User: The target is the ribosome-associated translation inhibitor RaiA from Planctomycetota. Its site mixes small nonpolar patches with many charged side chains, so a binder has to cover greasy surface without stranding charges away from water. How does a 63-residue, two-helix minibinder manage that?

Target: MQVEITCRHGSVSDSLRDYITTKSEKLLTYFERVTAIQITIDQGENQNRVEILVDAEHKHNFVAHAEGDEVKPNFQSALSKMEQQIKKYKQKIQDHRRDLPMNEIAENGLAEAEAEEEAESESD

Starting binder: SNYTRRERLEIQIAIWRNLIRRIERLMRKAAARGASEERMAALRRMRASFIGWLRYYQEALAA

Computed backbone of the complex, before any changes:
Amino acid sequence: MQVEITCRHGSVSDSLRDYITTKSEKLLTYFERVTAIQITIDQGENQNRVEILVDAEHKHNFVAHAEGDEVKPNFQSALSKMEQQIKKYKQKIQDHRRDLPMNEIAENGLAEAEAEEEAESESD
Amino acid sequence: SNYTRRERLEIQIAIWRNLIRRIERLMRKAAARGASEERMAALRRMRASFIGWLRYYQEALAA
Repeated sequence: MQVEITCRHGSVSDSLRDYITTKSEKLLTYFERVTAIQITIDQGENQNRVEILVDAEHKHNFVAHAEGDEVKPNFQSALSKMEQQIKKYKQKIQDHRRDLPMNEIAENGLAEAEAEEEAESESD
Repeated sequence: SNYTRRERLEIQIAIWRNLIRRIERLMRKAAARGASEERMAALRRMRASFIGWLRYYQEALAA
């Protein structure tokens, strides 16, 4: 999986590019099924816009954009919108009536067993 | 749109696969430490439960 940045008009400094990449990669910490992140930056005379496209498993795509005077605020706004979309999607698929309780029961039971094994390995 | 059924099933399959990977690692650690048969049997039952859920979701996706 890679974060790709495309500038259609103008350019962005190396430091801004690093900032955008780092912040976009945080989407992976929220949603493991992200497969690609594409950021398009347009700084034309009539348009200053950032678009974020996120491809995820299950053939789901998310798109967010923002327009304004400067690239960095536009990116921050678009990223915030993207995070909200992903959060809503995760909640929608996790609120299935049966799946959520069983996932929690299994996770909790396994986590407890892992902690017990870790304690046994360290006690001696 | 009715896109969420397949997506829910695929997400569940991934979750149960990860749980199986973790319980199998835990079982190897416990066996290497010489854990009691009672402990190993409990871990085996947990693994069997996870496999049962994985199979359930795999069959539902294939149907």

Advisor: Mutations offer clues, with each candidate compared against the working design, the best so far. Every structure and outcome here is computed, so the verdicts reflect the scoring of a predicted interface and no laboratory measurement.

User: Take Q to M at position 12, R to K at position 22 and R to Y at position 39. On the target, the glutamine touches D99 and N103, the first arginine pairs with E107 and E114, and the second with E116 and E117.

Advisor: This candidate is far inferior by the score. It has no reliable placement on the target, so its contacts cannot reveal which mutation is responsible.

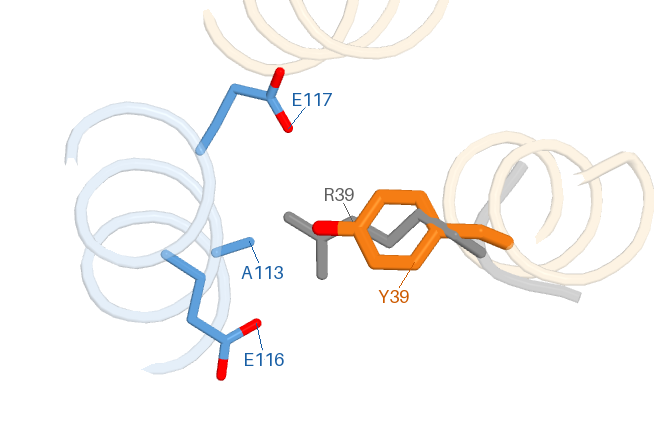
R to Y at position 39 is overlaid on the earlier pose near target A113, E116 and E117, with the old side chain gray, the new orange and target residues blue. Dashes in these pictures mark polar contacts in a single prediction; the discussion ignores those that don't recur across predictions.

User: What about L to H at position 26 and A to R at position 30? In the first helix, the leucine rests against target A113, E114 and E117, while the alanine grazes E117.

Advisor: They are expected to hurt, and the docking becomes uncertain. Polar histidine may replace leucine's packing poorly, though the arginine could also contribute.

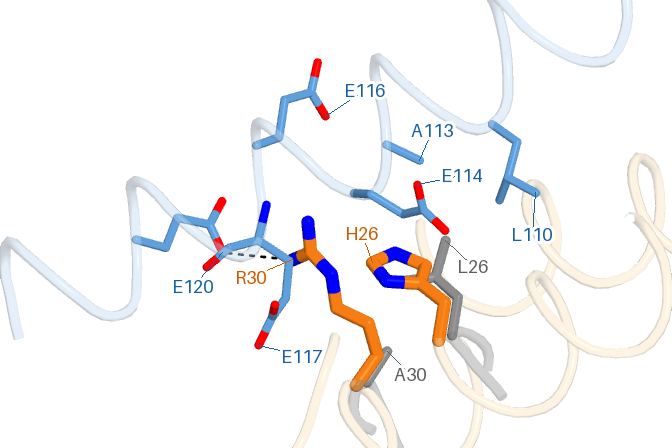
L to H at position 26 and A to R at position 30 appear with target A113, E114 and E117.

User: And E to D at position 7 with E to P at position 10? Both glutamates touch target H58, and the first hydrogen-bonds to Y89.

Advisor: The score is essentially level, so the starting design stays. Neither replacement keeps a steady contact, suggesting that those interactions are dispensable.

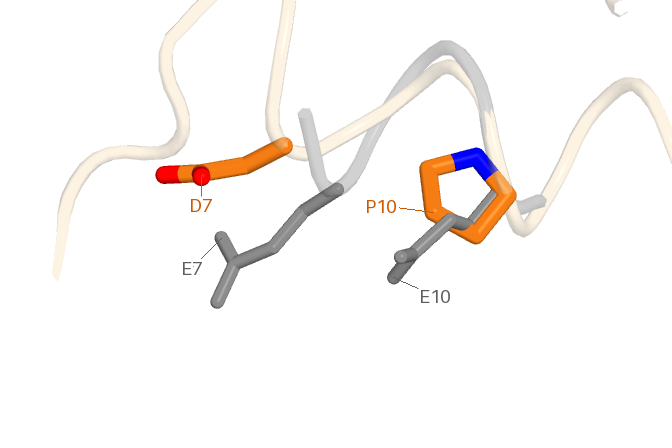
E to D at position 7 and E to P at position 10 are shown superimposed.

User: Consider Q to F at position 12, I to V at position 15 and R to W at position 22. The first two touch target N103, and the arginine lies on L110 while bridging two glutamates.

Advisor: The set is expected to hurt badly, and no dependable pose emerges. Tryptophan cannot form arginine's salt bridges, which is one possible cause.

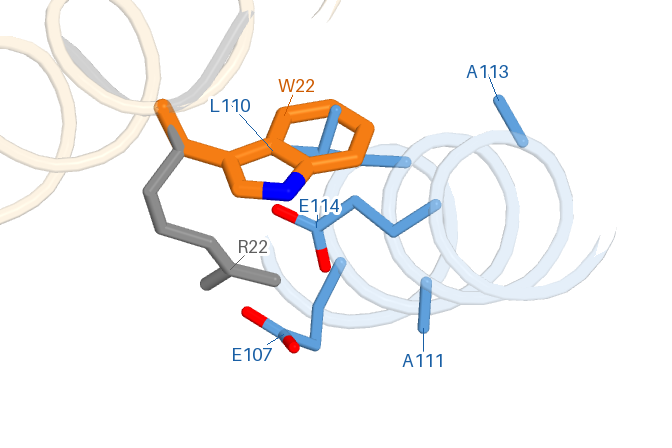
R to W at position 22 is overlaid near target E107, L110 and E114.

User: How about R to N at position 33 and M to F at position 46? That arginine pairs with target E117 and E120, and the second-helix methionine covers G109 and L110.

Advisor: The candidate is inferior by the score, with its placement unresolved. Lost charge pairing or a rigid ring crowding the target helix might explain it.

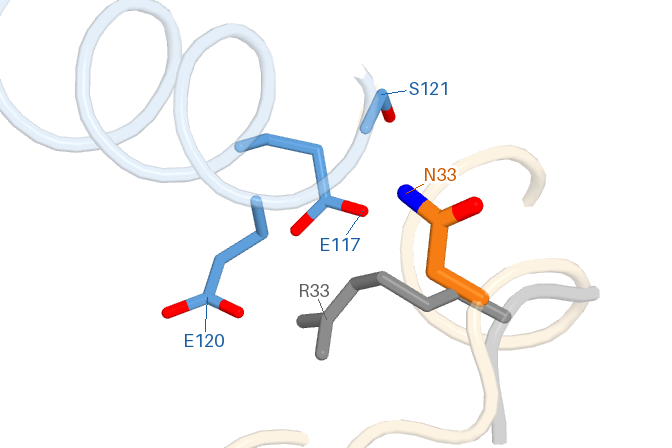
R to N at position 33 is overlaid near target E117, E120 and S121.

User: Try Y to L at position 3, E to L at position 7 and W to L at position 53. The loop tyrosine has no steady partner, the glutamate touches target H58 and Y89, and the tryptophan meets M102.

Advisor: The score hardly moves, and nothing is adopted. The binder shifts, and its Q12 loses a hydrogen bond to target N103. Of the new leucines, only L53 holds a contact, still with target M102, so a smaller nonpolar group seems adequate there.

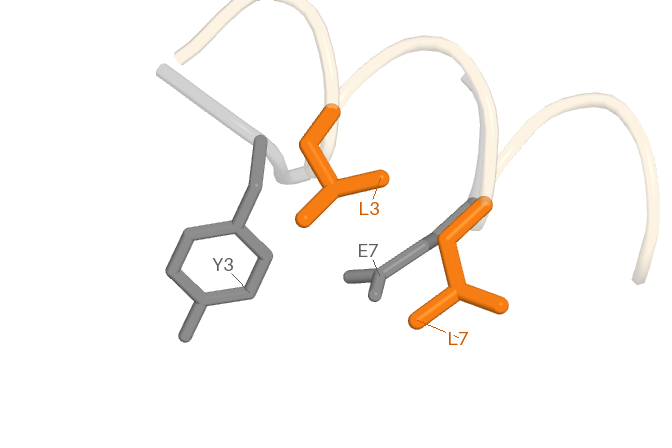
E to L at position 7 and Y to L at position 3 are shown superimposed.

User: What of E to S at position 7, W to V at position 16 and R to I at position 33? Their respective target partners are H58 and Y89, M102 and A106, and E117 and E120.

Advisor: By the score, this is much inferior, and the pose is unreliable. Shrinking the tryptophan and removing the arginine's charge are both plausible costs.

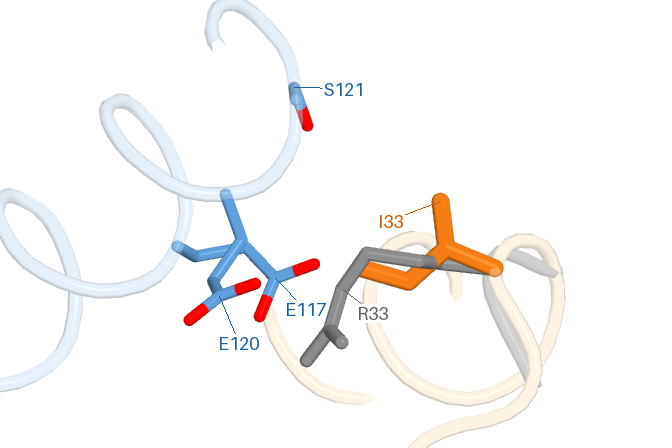
R to I at position 33 is overlaid near target E117, E120 and S121.

User: Suppose it is E to F at position 7, beside target H58 and Y89, with W to L at position 53, on M102?

Advisor: That is roughly a tie, leaving the working design unchanged. Binder F7 finds no lasting partner, while L53 still meets target M102. Both positions appear tolerant.

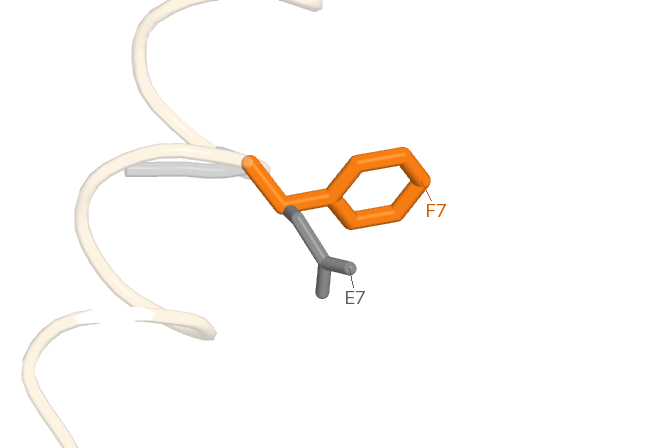
E to F at position 7 is shown superimposed.

User: What if Q to M at position 12 and R to K at position 22 come alone? The originals bond to target N103 and to E107 and E114, respectively.

Advisor: The pair is expected to hurt, though less than with tyrosine at position 39. No trustworthy pose results. Lysine keeps the charge, so arginine's reach or glutamine's hydrogen bonding may matter.

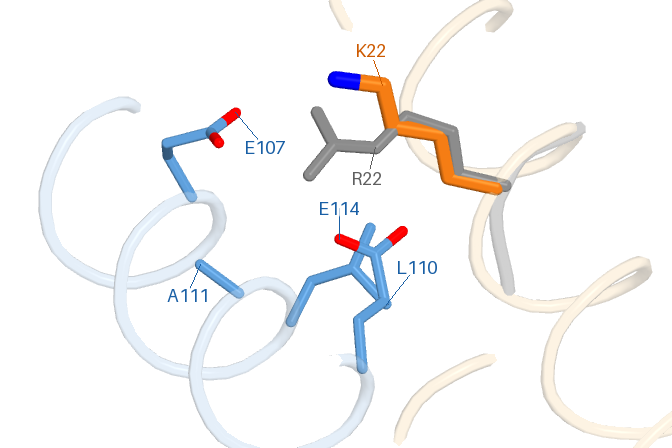
R to K at position 22 is overlaid near target E107, L110 and E114.

User: And W to T at position 16 with R to F at position 33? The tryptophan covers target M102 and A106, and the arginine pairs with E117 and E120.

Advisor: This comes out inferior by the score, without a clear docking. Lost nonpolar coverage or lost salt bridges could be responsible, and the two cannot be separated here.

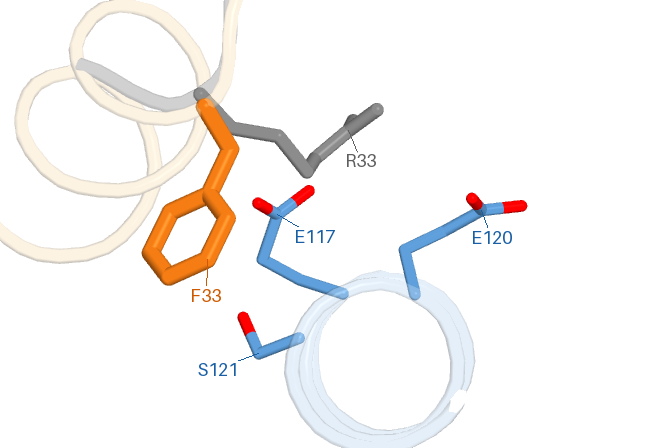
R to F at position 33 is overlaid near target E117, E120 and S121.

User: Take N to D at position 18 and R to F at position 39. The asparagine has no steady contact, while the arginine bonds to target E116, E117 and the backbone of A113.

Advisor: Together they are expected to help, and both enter the working design. Binder D18 grazes target R33 and I93, and F39 rests on target E116. The pose shifts, bringing binder Y3 and I11 onto target H96, while binder I15 leaves N103. The gain may come from this reseating, with aspartate near a positive charge.

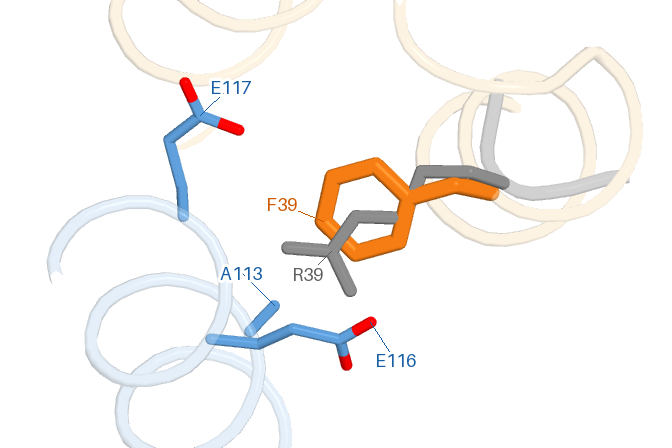
R to F at position 39 is overlaid near target A113, E116 and E117.

User: From there, how about R to E at position 17 and R to K at position 25? The first touches target H58, and the second pairs with E32.

Advisor: This is superior by the score and becomes the working design. Binder E17 hydrogen-bonds to target H60 and Y89. Binder K25 keeps the salt bridge to target E32, although binder R21 loses its own. The new hydrogen bonds plausibly anchor the first helix, but neither mutation is isolated.

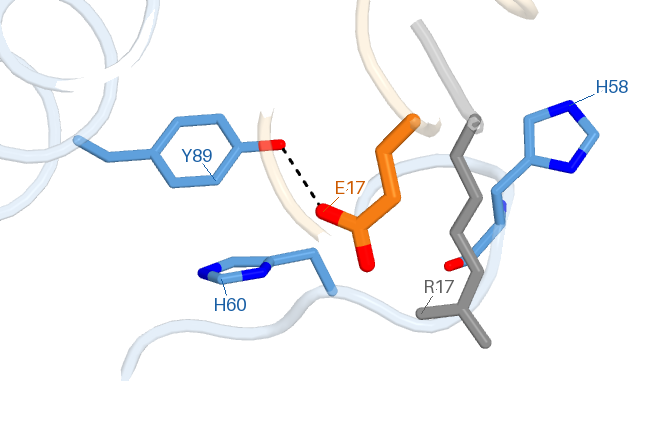
R to E at position 17 appears with target H58, H60 and Y89.

User: What happens with E to R at position 17 and F to R at position 39? The glutamate bonds to target H60 and Y89, and the ring now lies against E116 and E117.

Advisor: They are expected to hurt greatly. Binder R17 has no stable partner, and A14 leaves target Y89 and I93. Binder R39 regains its salt bridges, which apparently cannot compensate.

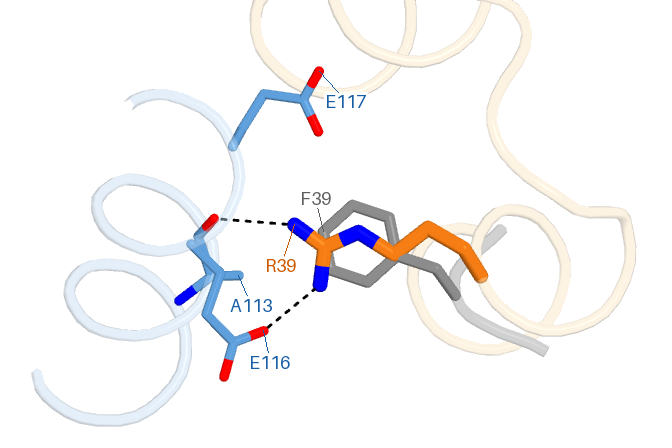
F to R at position 39 appears with target A113, E116 and E117.

User: Consider I to T at position 15, R to F at position 28 and F to L at position 50. The isoleucine touches target H96, R97 and N103, the arginine pairs with E32, and the phenylalanine covers A106 and L110.

Advisor: The score rates this inferior. Binder T15 keeps only target H96, F28 has no steady contact, and L50 just brushes target A106. Thinner packing and the missing salt bridge may share the blame.

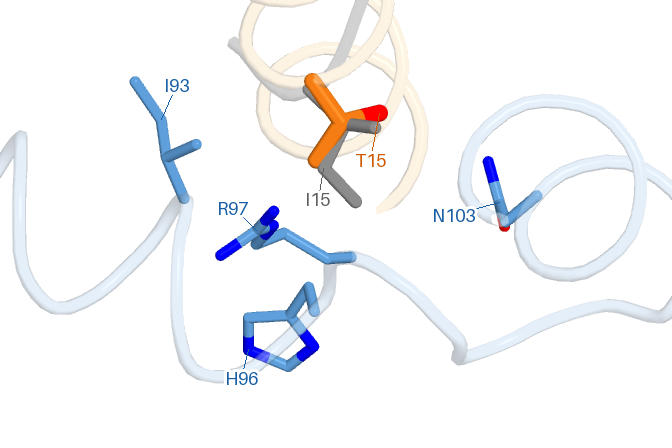
I to T at position 15 appears with target I93, H96, R97 and N103.

User: And D to N at position 18 with I to V at position 23? They sit against target I93 and L110, respectively.

Advisor: These modest changes are far inferior by the score. Binder V23 still reaches target L110, but N18 disengages and E17 loses its bond to target Y89. That points tentatively to the aspartate's charge helping to seat the helix.

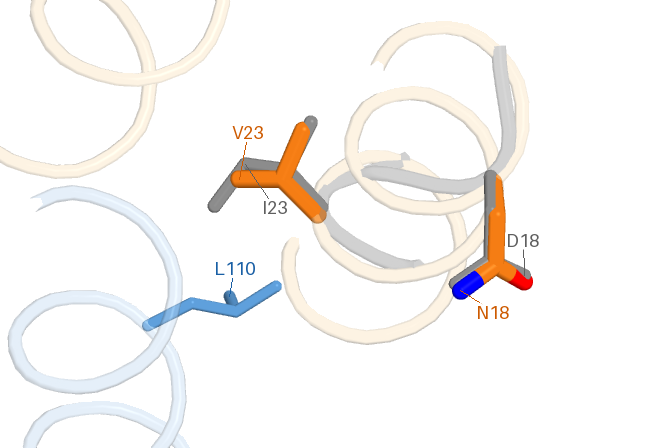
D to N at position 18 and I to V at position 23 are overlaid, with target L110 drawn.

User: What about D to N at position 18, A to S at position 30 and F to R at position 39? The aspartate meets target I93, the alanine skims E117, and the ring covers E116 and E117.

Advisor: This combination is expected to hurt severely. Binder S30 hydrogen-bonds to target E117 and R39 pairs with target E116, yet the pose moves and binder Y3 and I11 leave target H96. Added polar bonds seem to count for less than the overall seating.

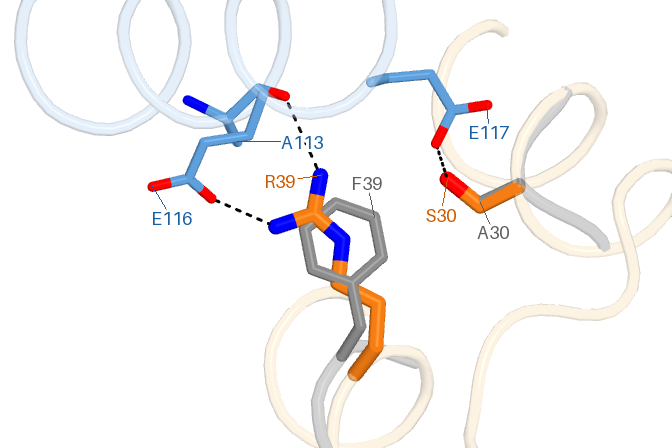
F to R at position 39 and A to S at position 30 are overlaid near target A113, E116 and E117.

User: Try D to I at position 18, next to target I93, and F to H at position 50, over A106 and L110.

Advisor: It is inferior by a wide margin in the score, with no credible pose. Removing the charge and putting a polar ring on a nonpolar patch could each contribute.

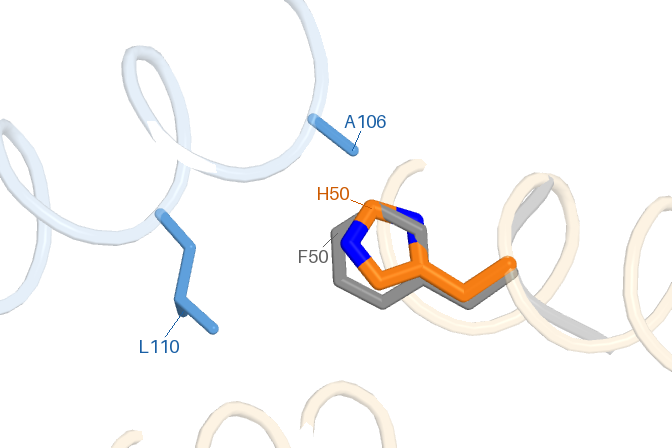
F to H at position 50 is overlaid near target A106 and L110.

User: How about R to E at position 21, I to V at position 23 and A to K at position 42? The arginine touches target F31 and Y89, the isoleucine meets L110, and the alanine has no steady partner.

Advisor: This candidate is superior by the score, and all three mutations are kept. Binder E21 pairs with target K59 and hydrogen-bonds to the backbone of E32. Binder K42 pairs with target E116, while V23 stays on target L110. The added charge pairs probably help. Valine's presence here also suggests that the earlier loss with it stems from asparagine at position 18.

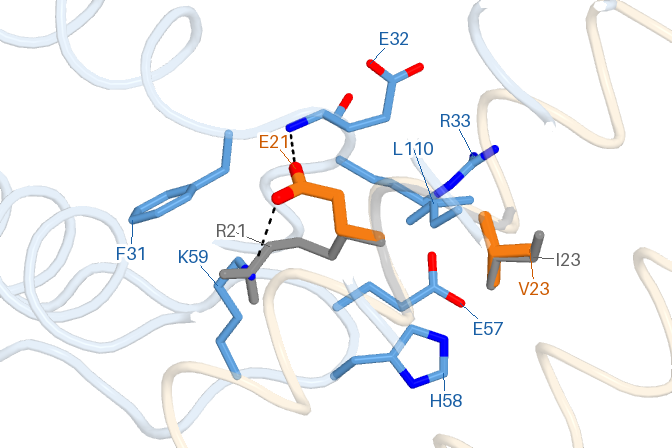
R to E at position 21 and I to V at position 23 appear with target F31, E32, K59 and L110.

User: Which design is best overall?

Advisor: This working design, which is far superior to the start by the score and has a confidently predicted interface: SNYTRRERLEIQIAIWEDLIERVEKLMRKAAARGASEEFMAKLRRMRASFIGWLRYYQEALAA

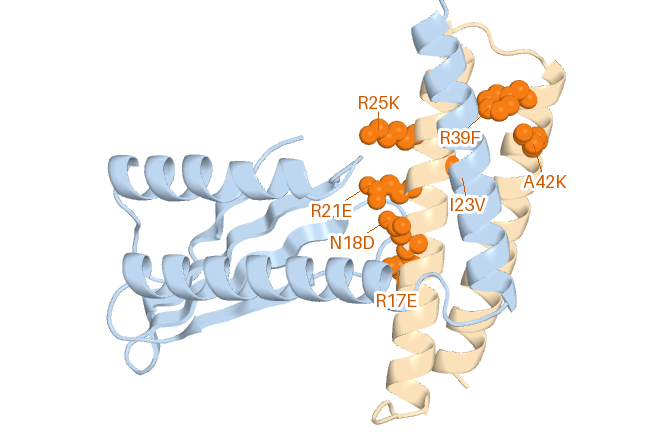
The whole complex shows the target in pale blue, the binder in pale orange and side chains that differ from the start as orange spheres.

User: What does this target want from a binder?

Advisor: The predictions favor nonpolar coverage of target M102, A106, L110 and A113, supplied by binder W16, L19, V23, L26, M46 and F50, with I11 and I15 against target H96. They also favor acidic side chains at binder positions 17, 18 and 21, facing the region around target K59, H60, Y89 and I93. Positive groups at positions 22, 28, 33 and 42 meet target glutamates, while phenylalanine at position 39 packs beside them.

Positions 7, 10 and 53 look tolerant, at least in the starting design. The predictions discourage neutralizing binder D18, restoring arginine at positions 17 or 39, replacing binder R22 or R33, and making positions 15, 16, 26 or 50 smaller or more polar. Because the mutations come in groups, each single-position preference remains an inference.